# Designing a minibinder for ribosomal protein uL6

The target is bacterial large ribosomal subunit protein uL6.

Target sequence: MSRIGRIPVKLPEGVNVEITKGPLCSVVKVSGRLGTLSQQIPNVINVELVESDEGRKIVFSLNELTKRAKSFYGLYRSLVNNMVIGVSQGYFKELEIHGIGYRVEKKGDECVFSLGLSHKIVYVPPQGINVEVSDQVNIKVSGIDKQLVGEVASKIRSFKKPEPYKGKGIRYKGEIVRKKSTKTAK

Starting binder: GPVNFKFLGPAREDGKIYFLFIDENDRAYINVYADETTVLAKDVKTKEIKKYEYKDGKFYEVKQ

Co-folded model of the target and the binder:
Amino acid sequence: MSRIGRIPVKLPEGVNVEITKGPLCSVVKVSGRLGTLSQQIPNVINVELVESDEGRKIVFSLNELTKRAKSFYGLYRSLVNNMVIGVSQGYFKELEIHGIGYRVEKKGDECVFSLGLSHKIVYVPPQGINVEVSDQVNIKVSGIDKQLVGEVASKIRSFKKPEPYKGKGIRYKGEIVRKKSTKTAK
Amino acid sequence: GPVNFKFLGPAREDGKIYFLFIDENDRAYINVYADETTVLAKDVKTKEIKKYEYKDGKFYEVKQ
């Protein structure tokens, strides 16, 4: 039996885990204050819930010592770790709109962007994603699914990517927008 | 007749991560649902979903 589960996933208080063993995979169901997520873990990777004096944790180990199993161990540990964080703390991305006259307004479930285009962009986030707007230029995309939060944030930024001269557009908070010299280059 | 499956690696489907597996004839599937005894296997080429039940260490297709 492999010991490659050396970096377990610690479970904070309020997070519950149910592991259902099946013939091809284990299904790890993680529930917390913000919701519930599930992940299949193929049986080449063993998944166990362990309780000790130091608290509860999820331990991963290899059921076979093949190169294939070793190459995927990190992925599945990371997926479960992200689920634990997601249901307990959540994930978010923050965006900023830059440019005179550029703004976003939330109208019910719709986010309506005015970005200097011939039309306004109407966006409805997918289920499980909350988009908060403040001061018409600050956007917070949040949810329990790390990948989906990132995808929604990336989609919103794509409506008007920052341009390299004045930095007008939608950028991530803290994003460095590289500026061109007086000679135009792209 | 019964079949055996072999894990090949992770597979992304509809924004979620599942896994890819093959049968003894090198037919590839994505496991889109599983519990203690049941597997729903989506054929990679045809996109058909087949149901298998696990019994006595082997998988048997359940015709729908």

Every structure and binding outcome here is computed, not measured.

## 1. Position 6

Can K to L at binder position 6 be regarded as beneficial for engaging the target? No, it is predicted to be inconsequential. Neither side chain at this first-strand position keeps steady contact with the target, which probably explains the indifference. The starting design remains the parent sequence, the best so far.

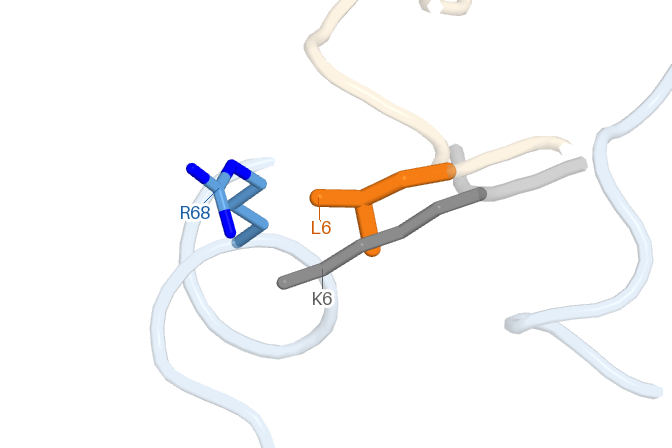
K to L at position 6 near target R68, with the old side chain gray, the new one orange and the target blue. The close-ups each come from a single predicted structure, whose polar contacts are dashed; the description keeps to bonds found in a majority of the models.

## 2. Positions 6 and 39

True or false: a mutant with K to E at position 6 and V to A at position 39 would outperform the parent sequence. False, it is predicted to underperform badly. The mutant has no reliable placement on the target. Binder V39, in the fourth strand, rests against target L24, so shortening it may remove hydrophobic support, though the charge reversal could also contribute.

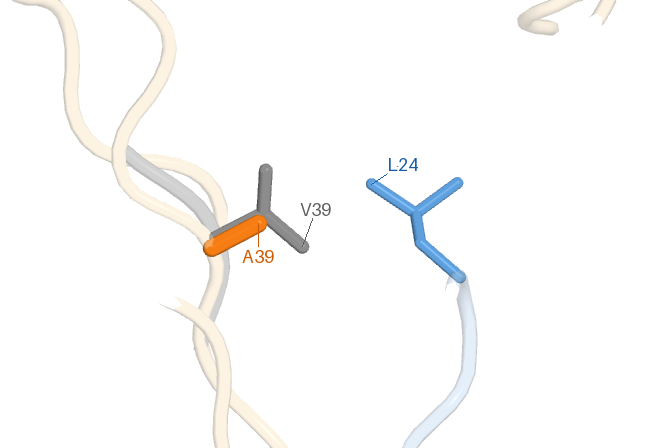
V to A at position 39, with target L24.

## 3. Positions 7 and 31

With F to Y at position 7 and N to M at position 31, does the binder bind more tightly? No, predicted binding is far weaker, and its position becomes uncertain. In the parent sequence, F7 nestles among target P42, V44, R68 and F72, while N31 makes a backbone hydrogen bond to target Q40. A hydroxyl may suit that largely nonpolar patch poorly, but either mutation could be responsible.

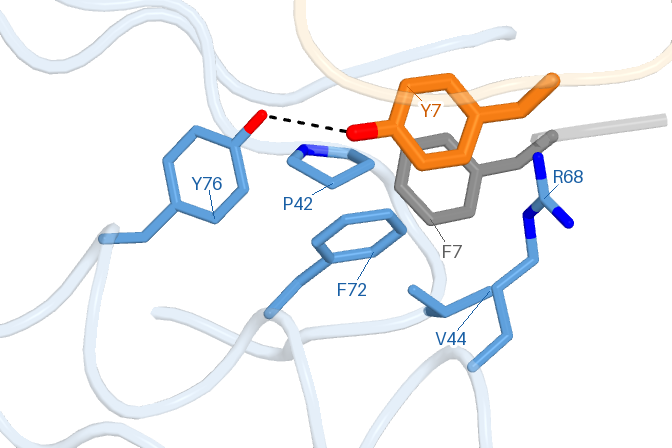
F to Y at position 7, with target P42, V44, R68, F72 and Y76.

## 4. Positions 18 and 33

Is this a worse binder after Y to L at position 18 and Y to E at position 33? No, it is predicted to bind better, and this mutant becomes the parent sequence. Second-strand Y18 lay against target Q40, whereas leucine only grazes Q40 and Y76. Third-strand position 33 skims Q40 before and after. Binder F19 and N31 also lose their hold on Q40, so the contacts do not explain the gain.

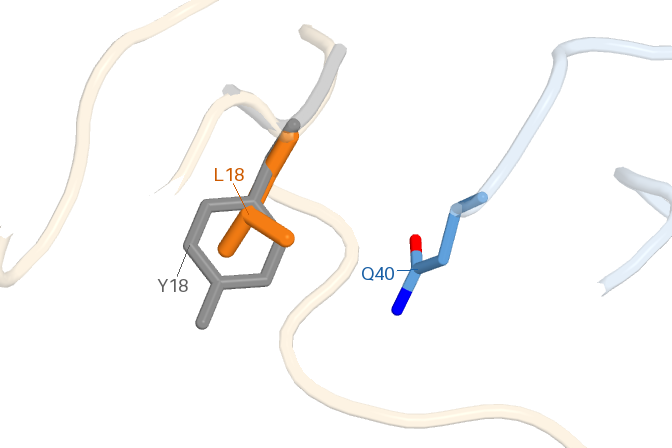
Y to L at position 18, with target Q40.

## 5. Position 34

Does A to S at position 34 raise predicted binding? It does, and the serine is carried forward. This third-strand residue brushes target C25 and V27 in both forms, and loses a faint touch on Q40. However, binder F19 regains its contact with target Q40, and binder N31 its backbone hydrogen bond there. The benefit may therefore be indirect, through better seating of the strands.

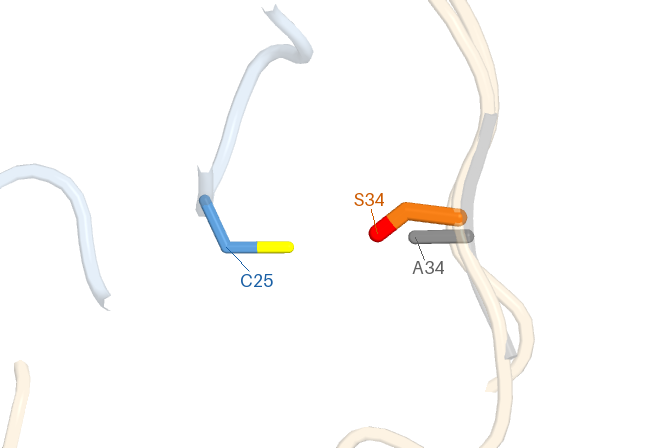
A to S at position 34, with target C25.

## 6. Positions 7 and 18

Can F to L at position 7 with L to F at position 18 be considered beneficial? No, the pair is predicted to be detrimental. L7 still meets target P42, V44 and F72, and touches R68 through a backbone hydrogen bond. Binder F18 and N31 lean on target Q40, but binder V32 loses its backbone bond to it. Leucine may fill the patch less well than phenylalanine, although the two mutations cannot be separated.

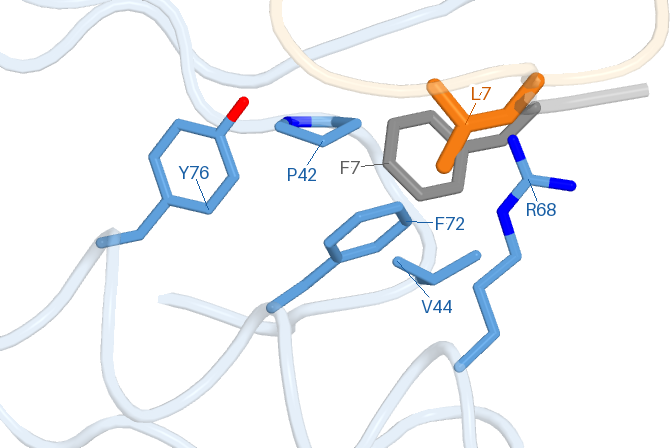
F to L at position 7, with target P42, V44, R68, F72 and Y76.

## 7. Positions 18 and 35

True or false: L to Q at position 18 with D to E at position 35 would beat the parent sequence. False, the mutant is expected to underperform. Both sites stay peripheral, 18 near target Q40 and Y76, and loop position 35 near target G22 and P23. Binder S34 gains a backbone bond to target Q40, but binder F19, N31 and V32 lose their contacts with it, which may account for the decline.

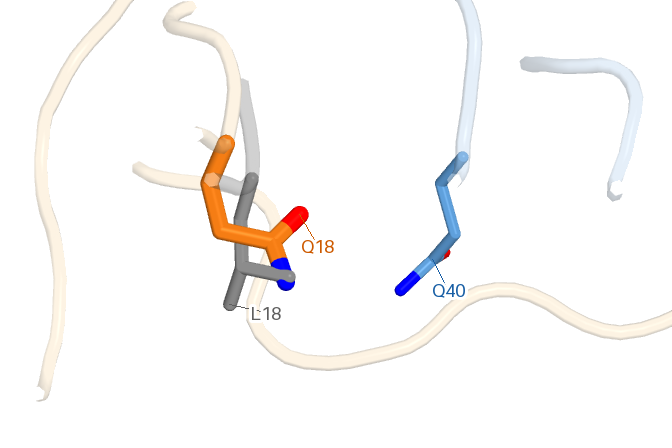
L to Q at position 18, with target Q40.

## 8. Position 12

Does R to Y at position 12 make binding tighter? No, predicted binding is essentially unchanged. First-strand R12 hydrogen-bonds to target Q147 and forms a salt bridge with target E151. Tyrosine hydrogen-bonds to both, suggesting that a polar group with enough reach serves as well as a charge. The parent sequence keeps arginine.

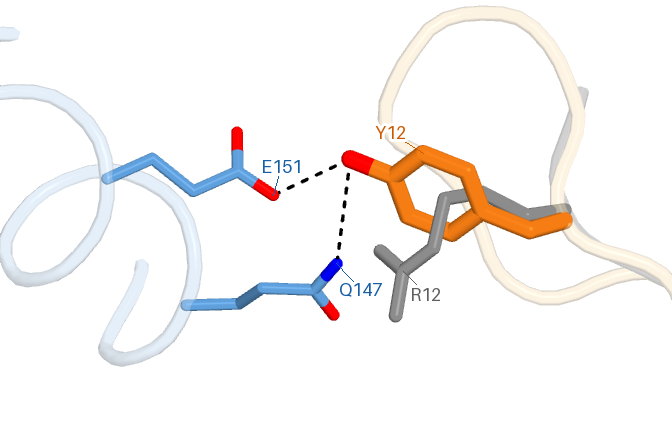
R to Y at position 12, with target Q147 and E151.

## 9. Position 17

Is the binder worse after I to V at position 17? No, it is predicted to bind about the same, and isoleucine stays. Both residues make a backbone hydrogen bond from the second strand to target Q39 and sit against target L79. The extra carbon of isoleucine appears dispensable.

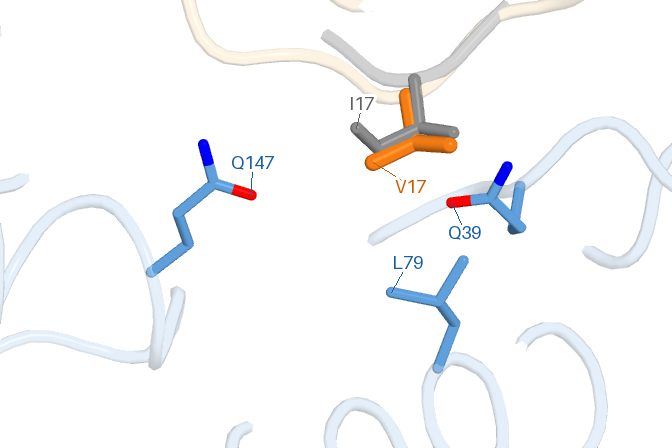
I to V at position 17, with target Q39, L79 and Q147.

## 10. Positions 15 and 39

Do G to T at position 15 and V to Y at position 39 raise predicted binding? They don't; they lower it. Loop residue G15 hardly reached target Q147, while threonine presses on Q147, L148 and E151. Binder Y39 keeps contact with target L24, bonds to its backbone and adds P23. Yet binder R12 loses its bond to target Q147, and binder F19 leaves target P42. The added bulk may displace more useful contacts.

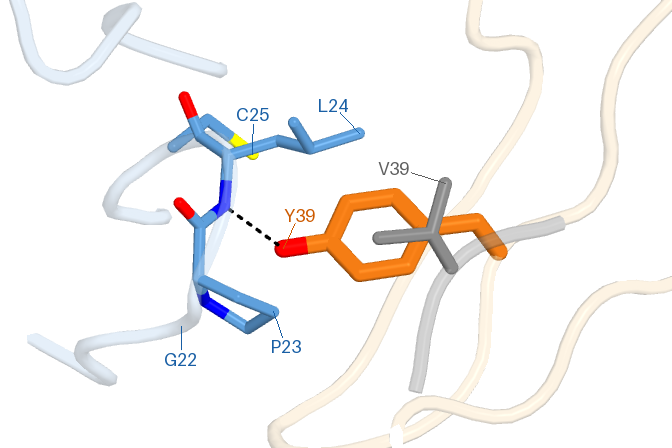
V to Y at position 39, with target G22, P23, L24 and C25.

## 11. Position 33

Can E to D at position 33 be regarded as helpful? No, it is inconsequential in the prediction and is not kept. Either acid only skims target Q40. Binder V32 loses its backbone bond to Q40 without evident cost, so that bond seems unlikely to be decisive.

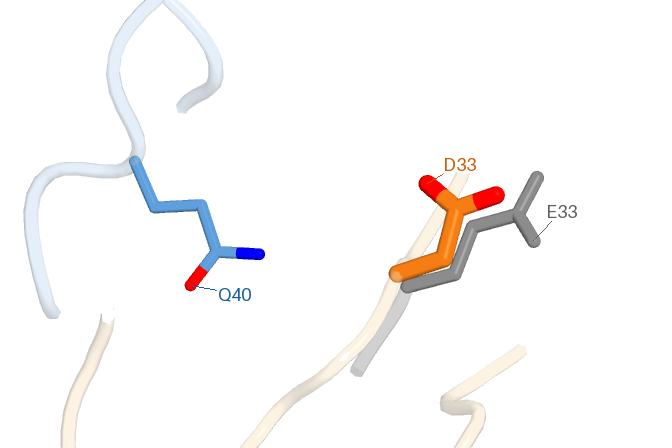
E to D at position 33, with target Q40.

## 12. Positions 17 and 19

True or false: I to T at position 17 with F to L at position 19 would outperform the parent sequence. True, it is predicted to, and both mutations are carried forward. Threonine, branched like isoleucine, preserves the contacts with target Q39 and L79 and adds a hydrogen bond to Q147. L19, on the same strand, still covers target L24, C25, Q40 and P42, and adds a backbone bond to Q40.

Binder R12 also settles against target Q147, and binder L18 and N31 against Q40, while binder F7 leaves target V44 and binder V32 loses its Q40 bond. The new hydrogen bonds plausibly help, but neither mutation can claim the gain alone.

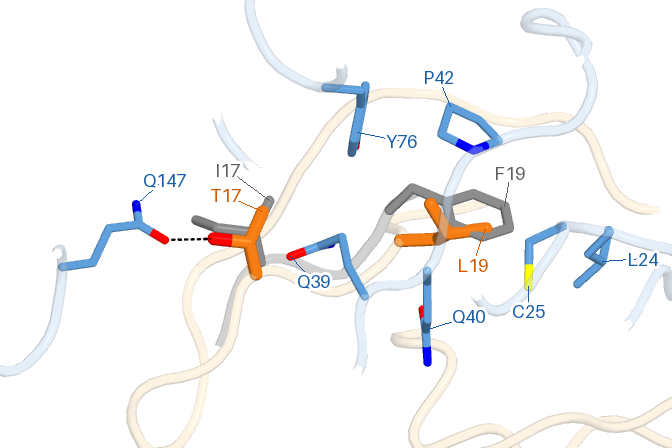
I to T at position 17 and F to L at position 19, with target L24, C25, Q39, Q40, P42, Y76 and Q147.

## 13. Positions 31 and 59

Does a mutant with N to P at position 31 and F to Y at position 59 bind more tightly? No, computed binding is much weaker. Of N31's contacts with target Q40, proline retains only the backbone bond. Sixth-strand Y59 stays on target P23 and L24 and adds a bond to the P23 backbone. Binder L18 and L19 lose contacts with target Q40, and L19 also trades target L24 for Y76. Proline may distort the third strand, though tyrosine could share the blame.

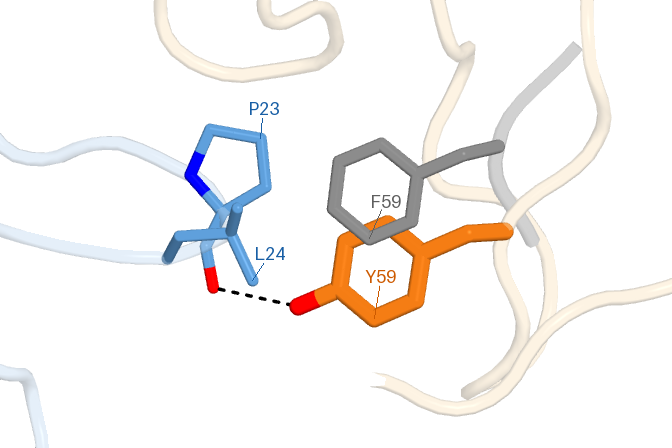
F to Y at position 59, with target P23 and L24.

## 14. Positions 3 and 31

Is the binder worse after V to L at position 3 and N to L at position 31? No, predicted binding is about the same, and neither is kept. Loop position 3 stays clear of the target. L31 gives up a hydrogen bond to target Q40, keeps the backbone one and reaches target L24 and C25, while binder L19 slips off L24. Nonpolar contact may offset the lost bond.

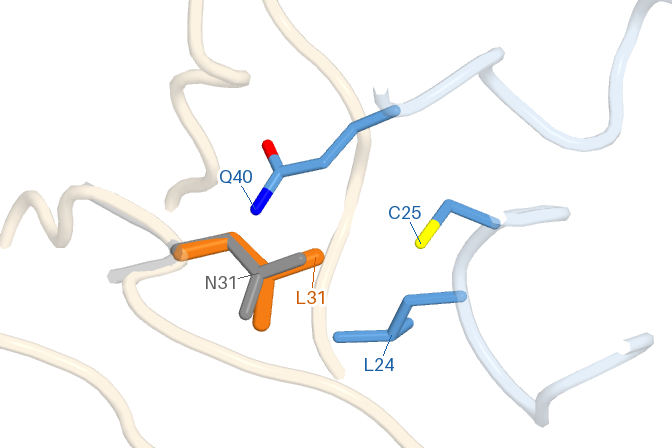
N to L at position 31, with target L24, C25 and Q40.

## 15. Positions 33 and 59

Do E to D at position 33 and F to L at position 59 raise binding? They don't; predicted binding is flat, and the parent sequence stands. Position 33 remains marginal, and leucine covers target P23 and L24 as phenylalanine did, amid some reshuffling of nearby contacts. That target loop seems to accept a nonaromatic partner at 59.

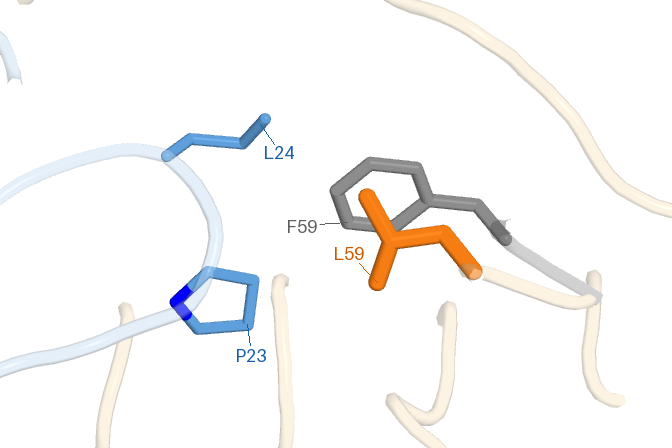
F to L at position 59, with target P23 and L24.

## 16. Position 21

Can H in place of F, the mutation F to H at position 21, be regarded as beneficial? No, it is predicted to be severely detrimental. Second-strand F21 lies against target L24. Histidine holds no steady contact, and binder L19 loses L24 too. A smaller, more polar ring probably cannot sustain the hydrophobic cluster around that leucine.

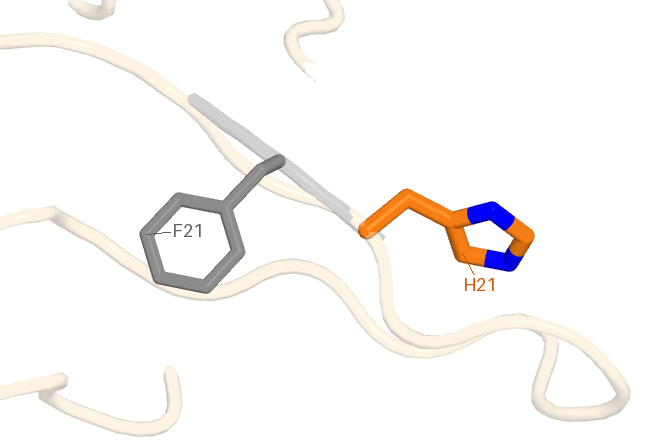
F to H at position 21, with the old binder laid onto the new pose and no target residue close enough to draw.

## 17. Positions 31 and 36

True or false: N to H at position 31 with E to S at position 36 would outperform the parent sequence. False, the two are predicted to tie. H31 hydrogen-bonds to target Q40 and reaches L24 and C25, but lacks the backbone bond, and binder L18 and L19 shed some contacts. Loop residue E36 rested on target T20, whereas serine just grazes P23. Gains and losses may cancel.

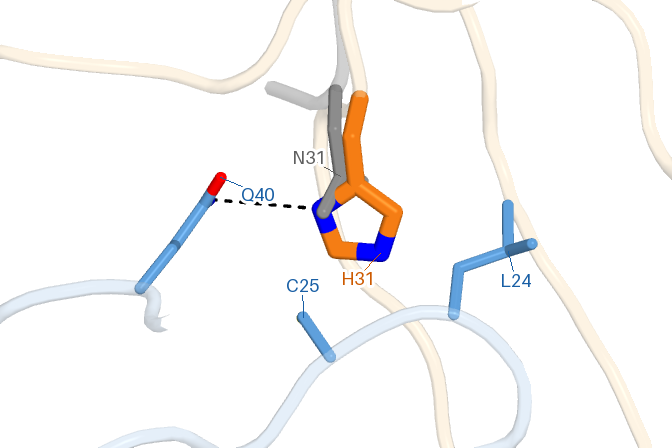
N to H at position 31, with target L24, C25 and Q40.

## What the predictions favor

The best design is mutant 12, with T17, L18, L19, E33 and S34. It is predicted to bind far better than the start, with a confidently modelled interface.

Final binder: GPVNFKFLGPAREDGKTLLLFIDENDRAYINVESDETTVLAKDVKTKEIKKYEYKDGKFYEVKQ

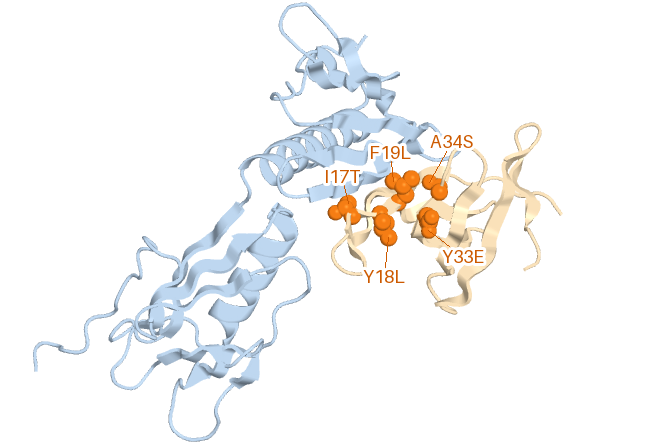
The final complex, with the target pale blue, the binder pale orange and side chains that differ from the start as orange spheres.

The predictions favor a hydrophobic cradle for the target's P23–L24 loop, built from binder F5, L19, F21, V39, Y54 and F59. Leucine is tolerated at 59. Binder F7 and P10 supply a second nonpolar patch against target P42, F72 and L75.

Hydrogen bonds complete the interface. Binder T17, L19 and N31 make backbone bonds to the target's Q39–Q40 strand, and position 31 also tolerates leucine or histidine. Target Q147 and E151 suit a long hydrogen-bonding side chain at binder position 12, with T17 also reaching Q147. At the margins, the predictions favor serine at 34 and the combination of L18 and E33.

The clearest thing to avoid is histidine at 21. Replacing F7 or V39, or placing proline at 31, also looks risky, though each was tried only alongside another mutation.